# Variants of a minibinder against an Enterobacteriaceae RHS repeat protein

The starting design was a 90-residue helical minibinder set against an RHS repeat protein from Enterobacteriaceae, with its second helix forming most of the interface. All structures and outcomes here are computed predictions, plausible but untested by experiment.

Target sequence, possibly a single domain of the protein: MVNAHGITWKYDVNGRLVEKLVDKGGYRPLQWRYRWDIRSQLTGIETPDGERWEYRSDPYGRRISKRCTSHAKPGMDFHWNGDQLTDEIPVGSDGKPDDENAIR

Starting binder sequence: SKYKYNFFKFLLPGESVKDIFNIGIIFEEEYEELMEIIEKILFDKKNRKKYIKKFKKYLYIFLKNLSDLLKLLGKKKAKKNVDKYIKLLN

Co-folded model of the target and the binder:
Amino acid sequence: MVNAHGITWKYDVNGRLVEKLVDKGGYRPLQWRYRWDIRSQLTGIETPDGERWEYRSDPYGRRISKRCTSHAKPGMDFHWNGDQLTDEIPVGSDGKPDDENAIR
Amino acid sequence: SKYKYNFFKFLLPGESVKDIFNIGIIFEEEYEELMEIIEKILFDKKNRKKYIKKFKKYLYIFLKNLSDLLKLLGKKKAKKNVDKYIKLLN
């Protein structure tokens, strides 16, 4: 069981979350690392599997895309209506949208 | 996913889109664990009562961890809302 006491949070000197550790009872805890811009928008993560993901945002701080920069994995585009996320559109590793698998 | 975003938006009323989405990314793995249990509740009739009990336990722990993060982030109003749901599960 990794639930209530399985998450450890680490912060940098500026108070931004930089690391999440999840102890699932194995030899090593699972580690996520986070990168932030000056406006406190999350710009990147590194997963326990070593995948690196980059996030982009519109001028209103709404996330509009994520892309894997370390592996050939599909990305995602996010469409918004005000504060409602209306569509998630998978994007192939070639950068083209895959509207047929969109989640609405 | 859209369901993930809306789930956190519900838990975090008054928080910005930015913060709701960030928290959803931070808790994605834990959210997926809850969703896997829900799938079992919906489709495993034989073990449904067992999975409902497991879901309540996992949801309680998820909310406790979320409350701890909200405290560390200084999000007092959102933390109070999450703590309300923790109390209802007891």
């Amino acid at each position: 069981m990794v639930n209530a006491h399985g998450i450890t949070w680490k912060y940098d000197v500026n108070g931004r979350l930089v690391e999440k550790l999840v102890d699932k009872g194995g030899y090593r805890p699972l580690q996520w690392r986070y990168r932030w811009d000056i406006r406190s928008q999350l710009t990147g993560i590194e997963t326990p599997d070593g995948e690196r993901w980059e996030y982009r945002s519109d001028p209103y701080g709404r996330r509009i895309s994520k892309r894997c920069t370390s592996h050939a994995k599909p990305g995602m585009d996010f469409h918004w209506n005000g504060d409602q996320l209306t569509d998630e559109i998978p994007v192939g590793s070639d950068g083209k949208p895959d509207d047929e698998n969109a989640i609405r | 996913s859209k369901y993930k975003y809306n789930f956190f938006k519900f838990l975090l009323p008054g928080e910005s889109v930015k913060d709701i989405f960030n928290i959803g990314i931070i808790f994605e793995e834990e959210y997926e664990e809850l969703m896997e249990i829900i799938e079992k509740i919906l489709f495993d009739k034989k073990n449904r009562k067992k999975y409902i009990k497991k879901f309540k336990k996992y949801l309680y722990i998820f909310l406790k961890n979320l409350s701890d993060l909200l405290k560390l982030l200084g999000k007092k109003k959102a933390k109070k809302n999450v703590d309300k749901y923790i109390k209802l599960l007891n």

On helix 2, binder Val17, Phe21, Ile25, Ile26 and Phe27 lay along a largely aromatic target surface that included Trp80, Tyr55, Tyr34 and Trp9. Binder Glu30 and Glu33 paired with target Lys20 and Lys24. The binder's N-terminus and helix 1 met the target around Asp83, Leu85 and Glu88, while helix 3 rested on target Ala4, Ile7, Trp9 and Tyr11. Each variant was compared with its parent, the best design up to that point.

## N22Q

N22Q made little difference to the calculation and was not kept. Binder Asn22, on helix 2, had rested on target Trp36 and hydrogen-bonded to Arg63. The longer glutamine also reached target Leu42 and bonded to its backbone instead, while binder Lys18 lost a bond to the backbone of target Arg39. Gains and losses apparently balanced.

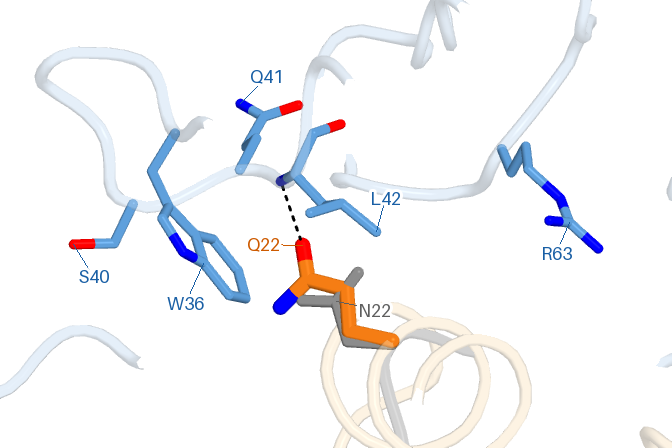
N22Q, with the old side chain in gray, the new one in orange, and target Trp36, Ser40, Gln41, Leu42 and Arg63 in blue. Throughout, dashed lines are the polar contacts of just the one model drawn; the description keeps to bonds found in a majority of the models.

## E30R

E30R was strongly disfavored by the calculation and was dropped. Binder Glu30, on helix 2, had lain against target Ile7 and formed a salt bridge with Lys20. The variant could not be placed reliably on the target. Putting a positive charge beside that lysine probably turned attraction into repulsion.

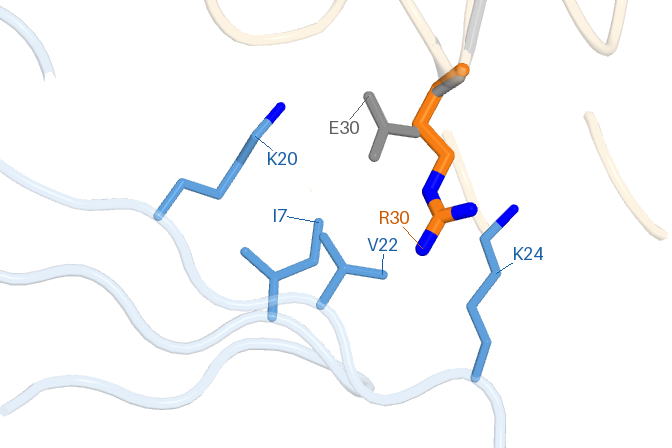
E30R with target Ile7, Lys20, Val22 and Lys24.

## L73I

The calculation was indifferent to L73I, so the parent stood. Binder Leu73, on helix 3, had no consistent contact with the target, and isoleucine only grazed target Tyr11. Exchanging similar hydrophobic side chains at the margin seemed to matter little.

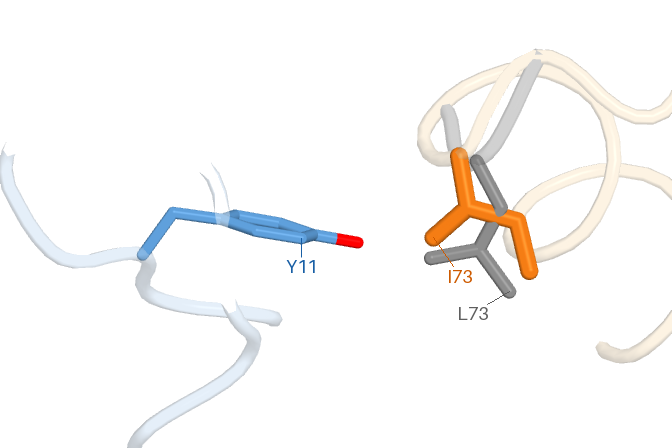
L73I beside target Tyr11.

## I61R

I61R came out about level with the parent and was not retained. Binder Ile61, on helix 3, had made no lasting contact. Arginine reached target His5, and binder Asn65 gained a hydrogen bond to the backbone of target Ala4. These peripheral additions brought no evident benefit.

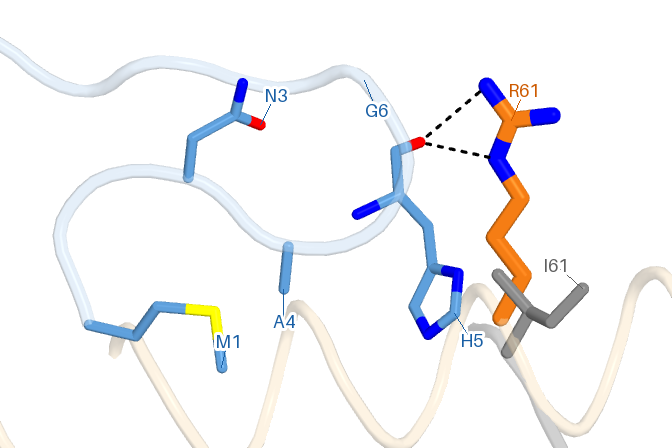
I61R near target Met1, Asn3, Ala4, His5 and Gly6.

## F27T

The calculation heavily disfavored F27T, and phenylalanine stayed. Binder Phe27, on helix 2, had sat against target Trp9; with threonine, no dependable binding arrangement was predicted. A small polar side chain probably could not replace the broad hydrophobic face that met the tryptophan.

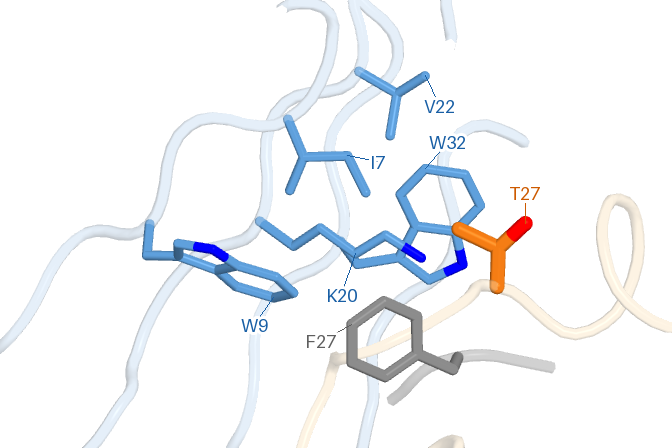
F27T, with the variant laid onto the parent's pose, among target Ile7, Trp9, Lys20, Val22 and Trp32.

## E33D

E33D was neither favored nor disfavored, leaving the parent unchanged. Binder Glu33, on helix 2, had formed a salt bridge with target Lys24, which the shorter aspartate scarcely reached. That close pairing appeared dispensable, at least while the negative charge remained.

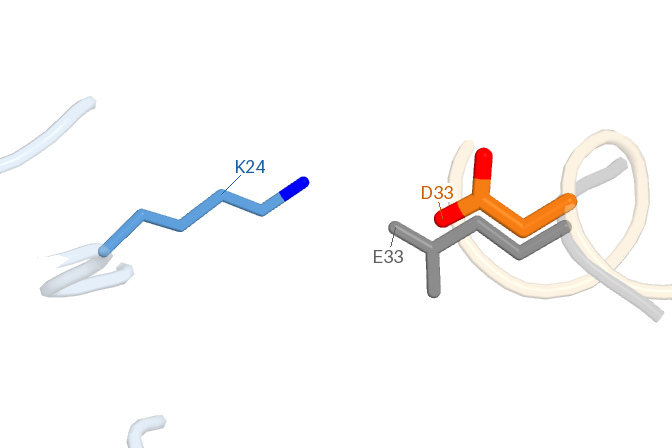
E33D beside target Lys24.

## N22E

N22E was favored by the calculation and became the new parent. Glutamate kept the contact with target Trp36, lay against Leu42 and Arg63, and bonded to the Leu42 backbone. The old hydrogen bond to target Arg63 became a salt bridge, and binder Lys18 moved its hydrogen bond from the backbone of target Arg39 to that of Ser40. Glutamine, of nearly the same shape, had reached target Leu42 without benefit, which suggests that the charge made the difference.

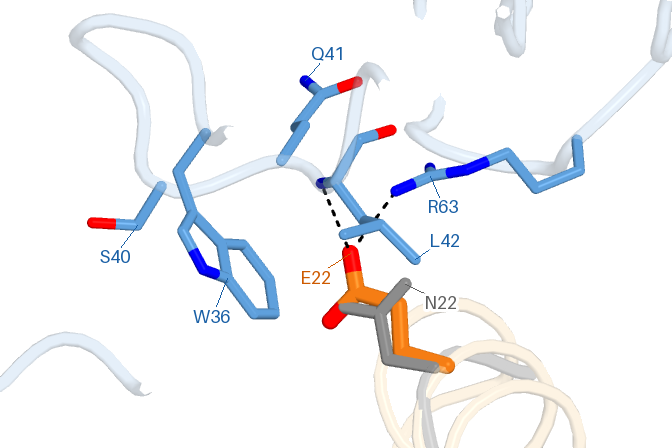
N22E with target Trp36, Ser40, Gln41, Leu42 and Arg63.

## K2R

The calculation disfavored K2R, and it was discarded. At this helix 1 position, both lysine and arginine lay against target Arg104 and hydrogen-bonded through their backbone to target Glu88. The contacts did not explain the result.

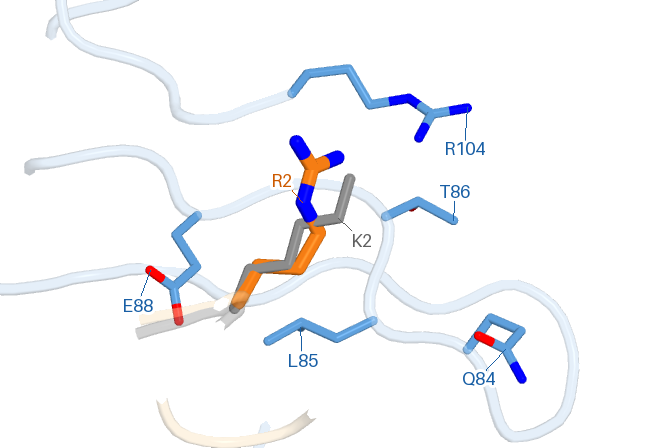
K2R with target Gln84, Leu85, Thr86, Glu88 and Arg104.

## N65W

N65W was disfavored by a wide margin and went no further. On helix 3, tryptophan touched target Ile7 as asparagine had. Elsewhere, binder Glu30 came away from target Ile7, binder Ile61 left target Ala4, and binder Glu33 lost its salt bridge to target Lys24, although binder Lys18 gained contact with target Gly61. The bulky ring may have crowded its neighbors out of position.

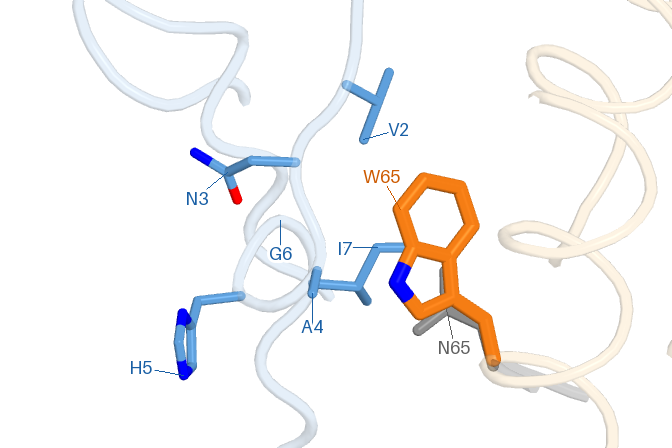
N65W alongside target residues Val2 through Ile7.

## F21Q

The calculation favored F21Q, which was carried forward with N22E. Binder Phe21, on helix 2, had nestled against target Arg63, Phe78 and Trp80. Glutamine gave up the aromatic contacts, lay along target Arg62 and Arg63, and hydrogen-bonded to the backbone of Gly61 and Arg63. An amide can satisfy a loop's backbone polar groups as a phenyl ring cannot, a likely reason for the gain. Binder Lys2 also met target Leu85, and binder Lys64 and Asn65 met target His5, while binder Glu22 lost its bond to the backbone of target Leu42.

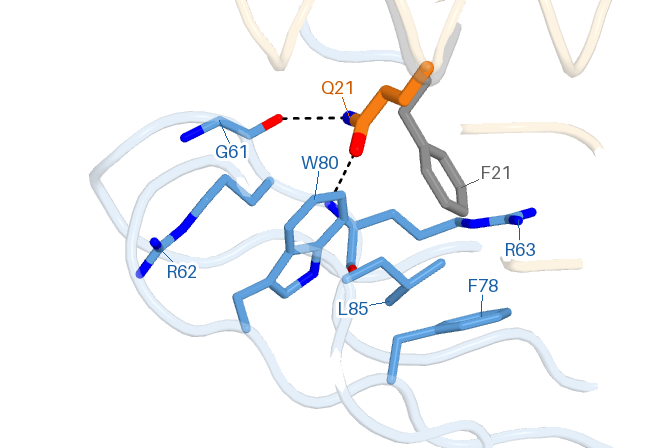
F21Q with target Gly61, Arg62, Arg63, Phe78, Trp80 and Leu85.

## K64Q

K64Q left the prediction essentially unchanged and was not adopted. Binder Lys64, on helix 3, had leaned on target His5. Glutamine kept that contact and added a hydrogen bond, perhaps worth little at an edge where water could compete.

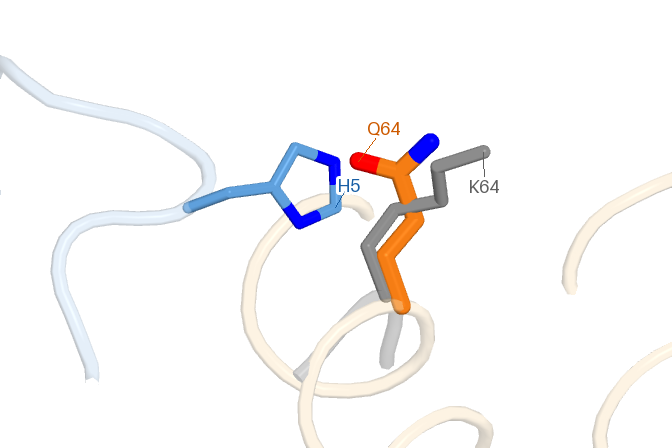
K64Q beside target His5.

## S1V

S1V was sharply disfavored by the calculation, so serine remained. In the parent, the binder's terminal Ser1 only brushed target Leu85 and Glu88. Valine bonded through its backbone to target Glu88, but binder Lys2 lost its hydrogen bonds to that glutamate and to the backbone of target Arg104. The disturbance at the terminus may have outweighed a restored bond between binder Glu22 and the backbone of target Leu42.

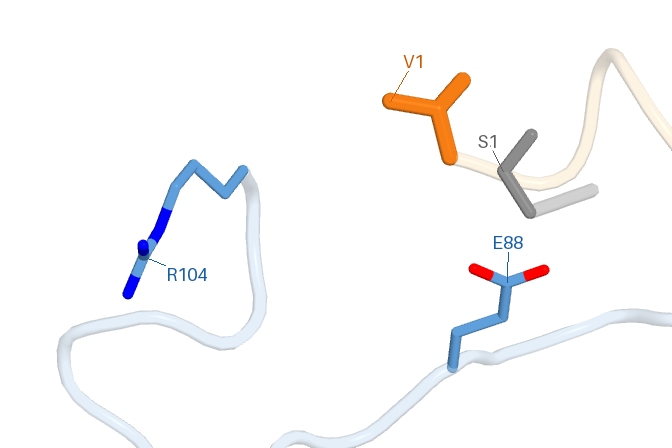
S1V, with the parent laid onto the new pose, near target Glu88 and Arg104.

## K9R

The calculation showed no real preference for K9R, and the parent was retained. Lysine and arginine at this helix 1 position each formed a salt bridge with target Asp83, so either positive side chain appeared to serve.

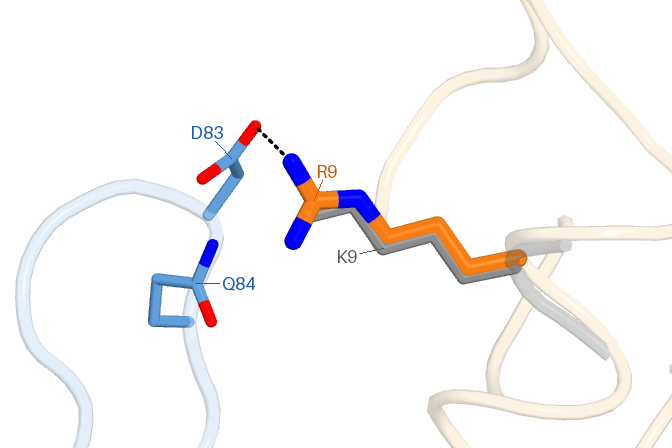
K9R with target Asp83 and Gln84.

## L72G

L72G was favored by the calculation, making the parent N22E+F21Q+L72G. Binder Leu72, on helix 3, had covered target Trp9 and Tyr11, whereas glycine only skimmed Tyr11 and Gly15. In exchange, binder Asp68 settled on target Trp9, and binder Leu69 gained target Tyr11 and Leu17. Glycine usually destabilizes a helix, but removing this side chain plausibly let its neighbors sit closer to the target. An approach between like charges, binder Lys4 and target Arg63, also disappeared, as did the contact of binder Asn65 with target His5.

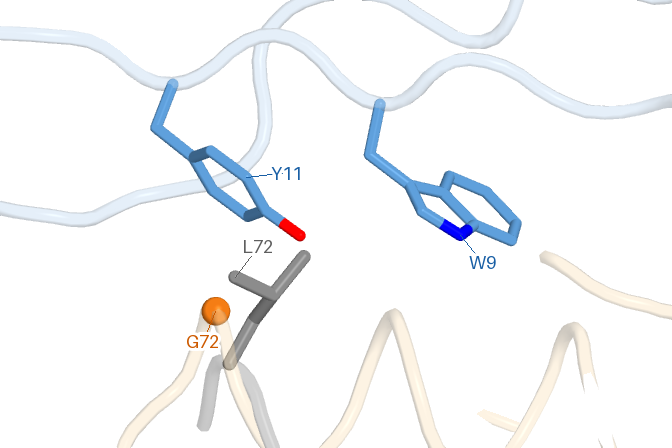
L72G with target Trp9 and Tyr11.

## Y5R

Y5R was disfavored and set aside. Binder Tyr5, on helix 1, had rested on target Trp80 and Leu85 and hydrogen-bonded to the Asp83 backbone. Arginine made only glancing contact with target Gln84 and Leu85. Binder Gln21 gained target Trp80, but binder Ser1 and Lys2 lost their hydrogen bonds to the target, suggesting that the tyrosine helped seat the whole N-terminal segment.

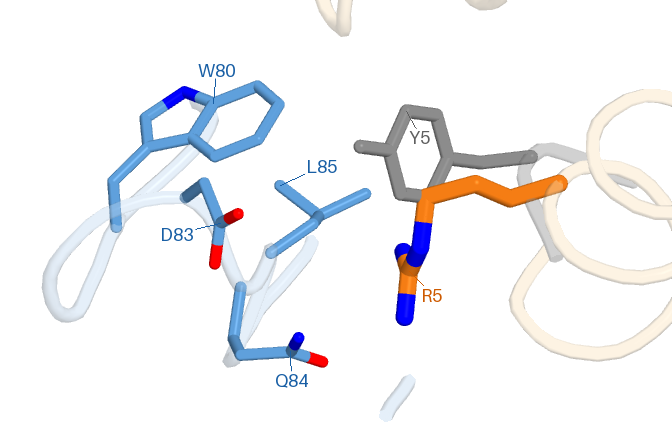
Y5R with target Trp80, Asp83, Gln84 and Leu85.

## K18E

The calculation disfavored K18E, and lysine was kept. Binder Lys18, on helix 2, had bonded to the backbone of target Ser40 and touched Gln41 and Gly61. The variant docked differently, with its glutamate forming a salt bridge to target Lys66 and resting on Met76. Glutamate's charged side chain cannot donate a hydrogen bond to a backbone carbonyl, which may have weakened the original arrangement.

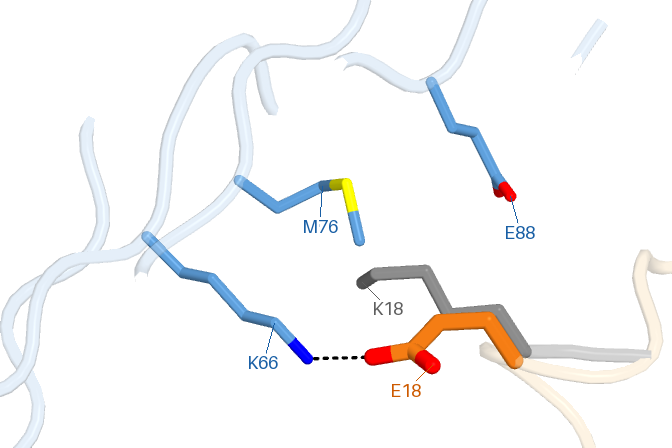
K18E, with the parent laid onto the new pose, near target Lys66, Met76 and Glu88.

## E29H

E29H was roughly neutral in the calculation and was not carried forward. Binder Glu29, on helix 2, had formed a salt bridge with target Lys20 and both touched and hydrogen-bonded to Trp32. Histidine kept only the packing, and binder Asp68 slipped off target Trp9. The contacts left it unclear why these losses cost so little.

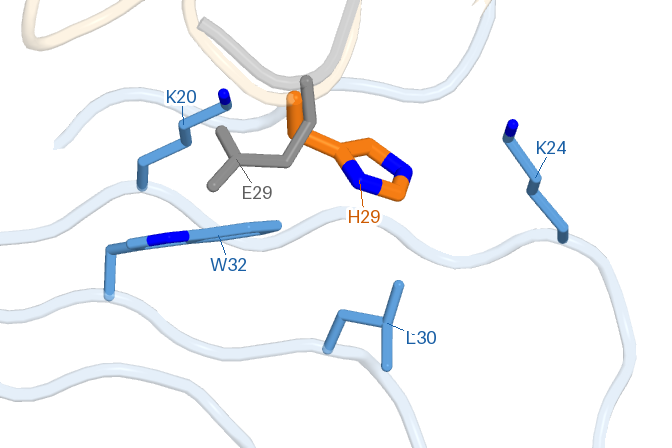
E29H with target Lys20, Lys24, Leu30 and Trp32.

## G72R

G72R was disfavored by the calculation, so glycine stayed. Arginine lay against target Tyr11, which glycine had hardly reached, but binder Asp68 lost target Trp9, and binder Leu69 lost target Trp9 and Leu17. As with leucine, a large side chain here seemed to hold its helix 3 neighbors away from the surface.

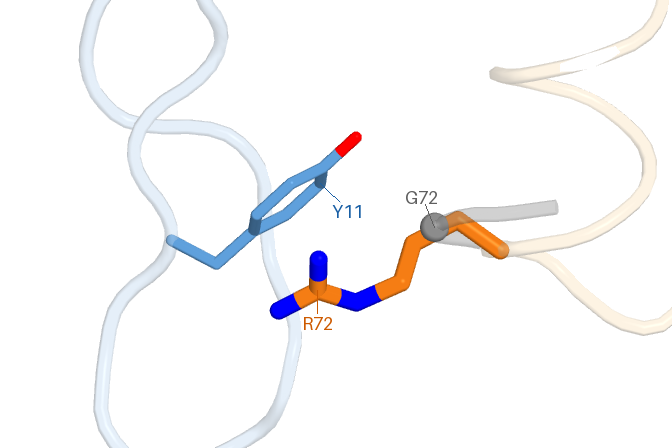
G72R beside target Tyr11.

## F21Q+N22E+L72G

The best design overall carried F21Q+N22E+L72G. The calculation strongly favored it over the starting design, and its interface was predicted with confidence.

Final binder sequence: SKYKYNFFKFLLPGESVKDIQEIGIIFEEEYEELMEIIEKILFDKKNRKKYIKKFKKYLYIFLKNLSDLLKGLGKKKAKKNVDKYIKLLN

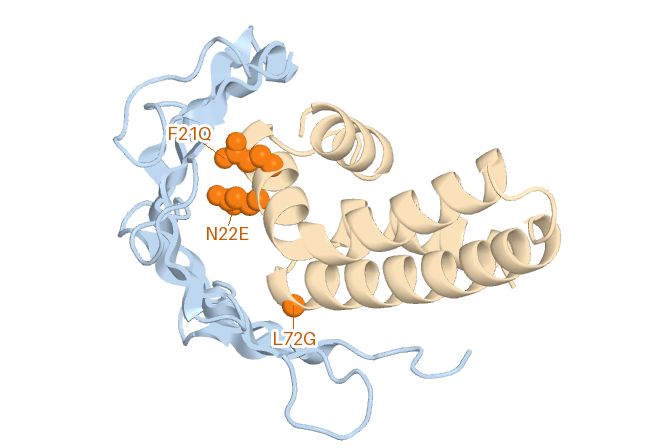
The whole final complex, with the target in pale blue, the binder in pale orange, and side chains that differ from the start as orange spheres.

## What the predictions favored against this target

The predictions favored hydrophobic cover for the target's aromatic surface, notably binder Phe27 on target Trp9 and binder Tyr5 on target Trp80 and Leu85. Binder Val17, Ile25, Ile26 and Leu69 extended that cover, although they were never varied. Binder position 72 did best with glycine, apparently because it left room for its neighbors.

Around the target loop from Gly61 to Arg63, the preference was polar: glutamine at binder position 21 to bond with the backbone, and glutamate at 22. The latter's salt bridge to target Arg63 was absent from the final model, where it rested on target Trp36 and Leu42, so the role of its charge remained an inference. The predictions also favored keeping acidic binder Glu30 opposite target Lys20, and basic binder Lys18 by the backbone of target Ser40. Binder positions 9, 29, 33, 61, 64 and 73 tolerated the substitutions tried.

The binder edits to avoid, by these predictions, were charge reversal at 18 or 30, loss of the aromatic ring at 5 or 27, bulky side chains at 65 or 72, and even modest changes at the N-terminus, such as valine at 1 or arginine at 2.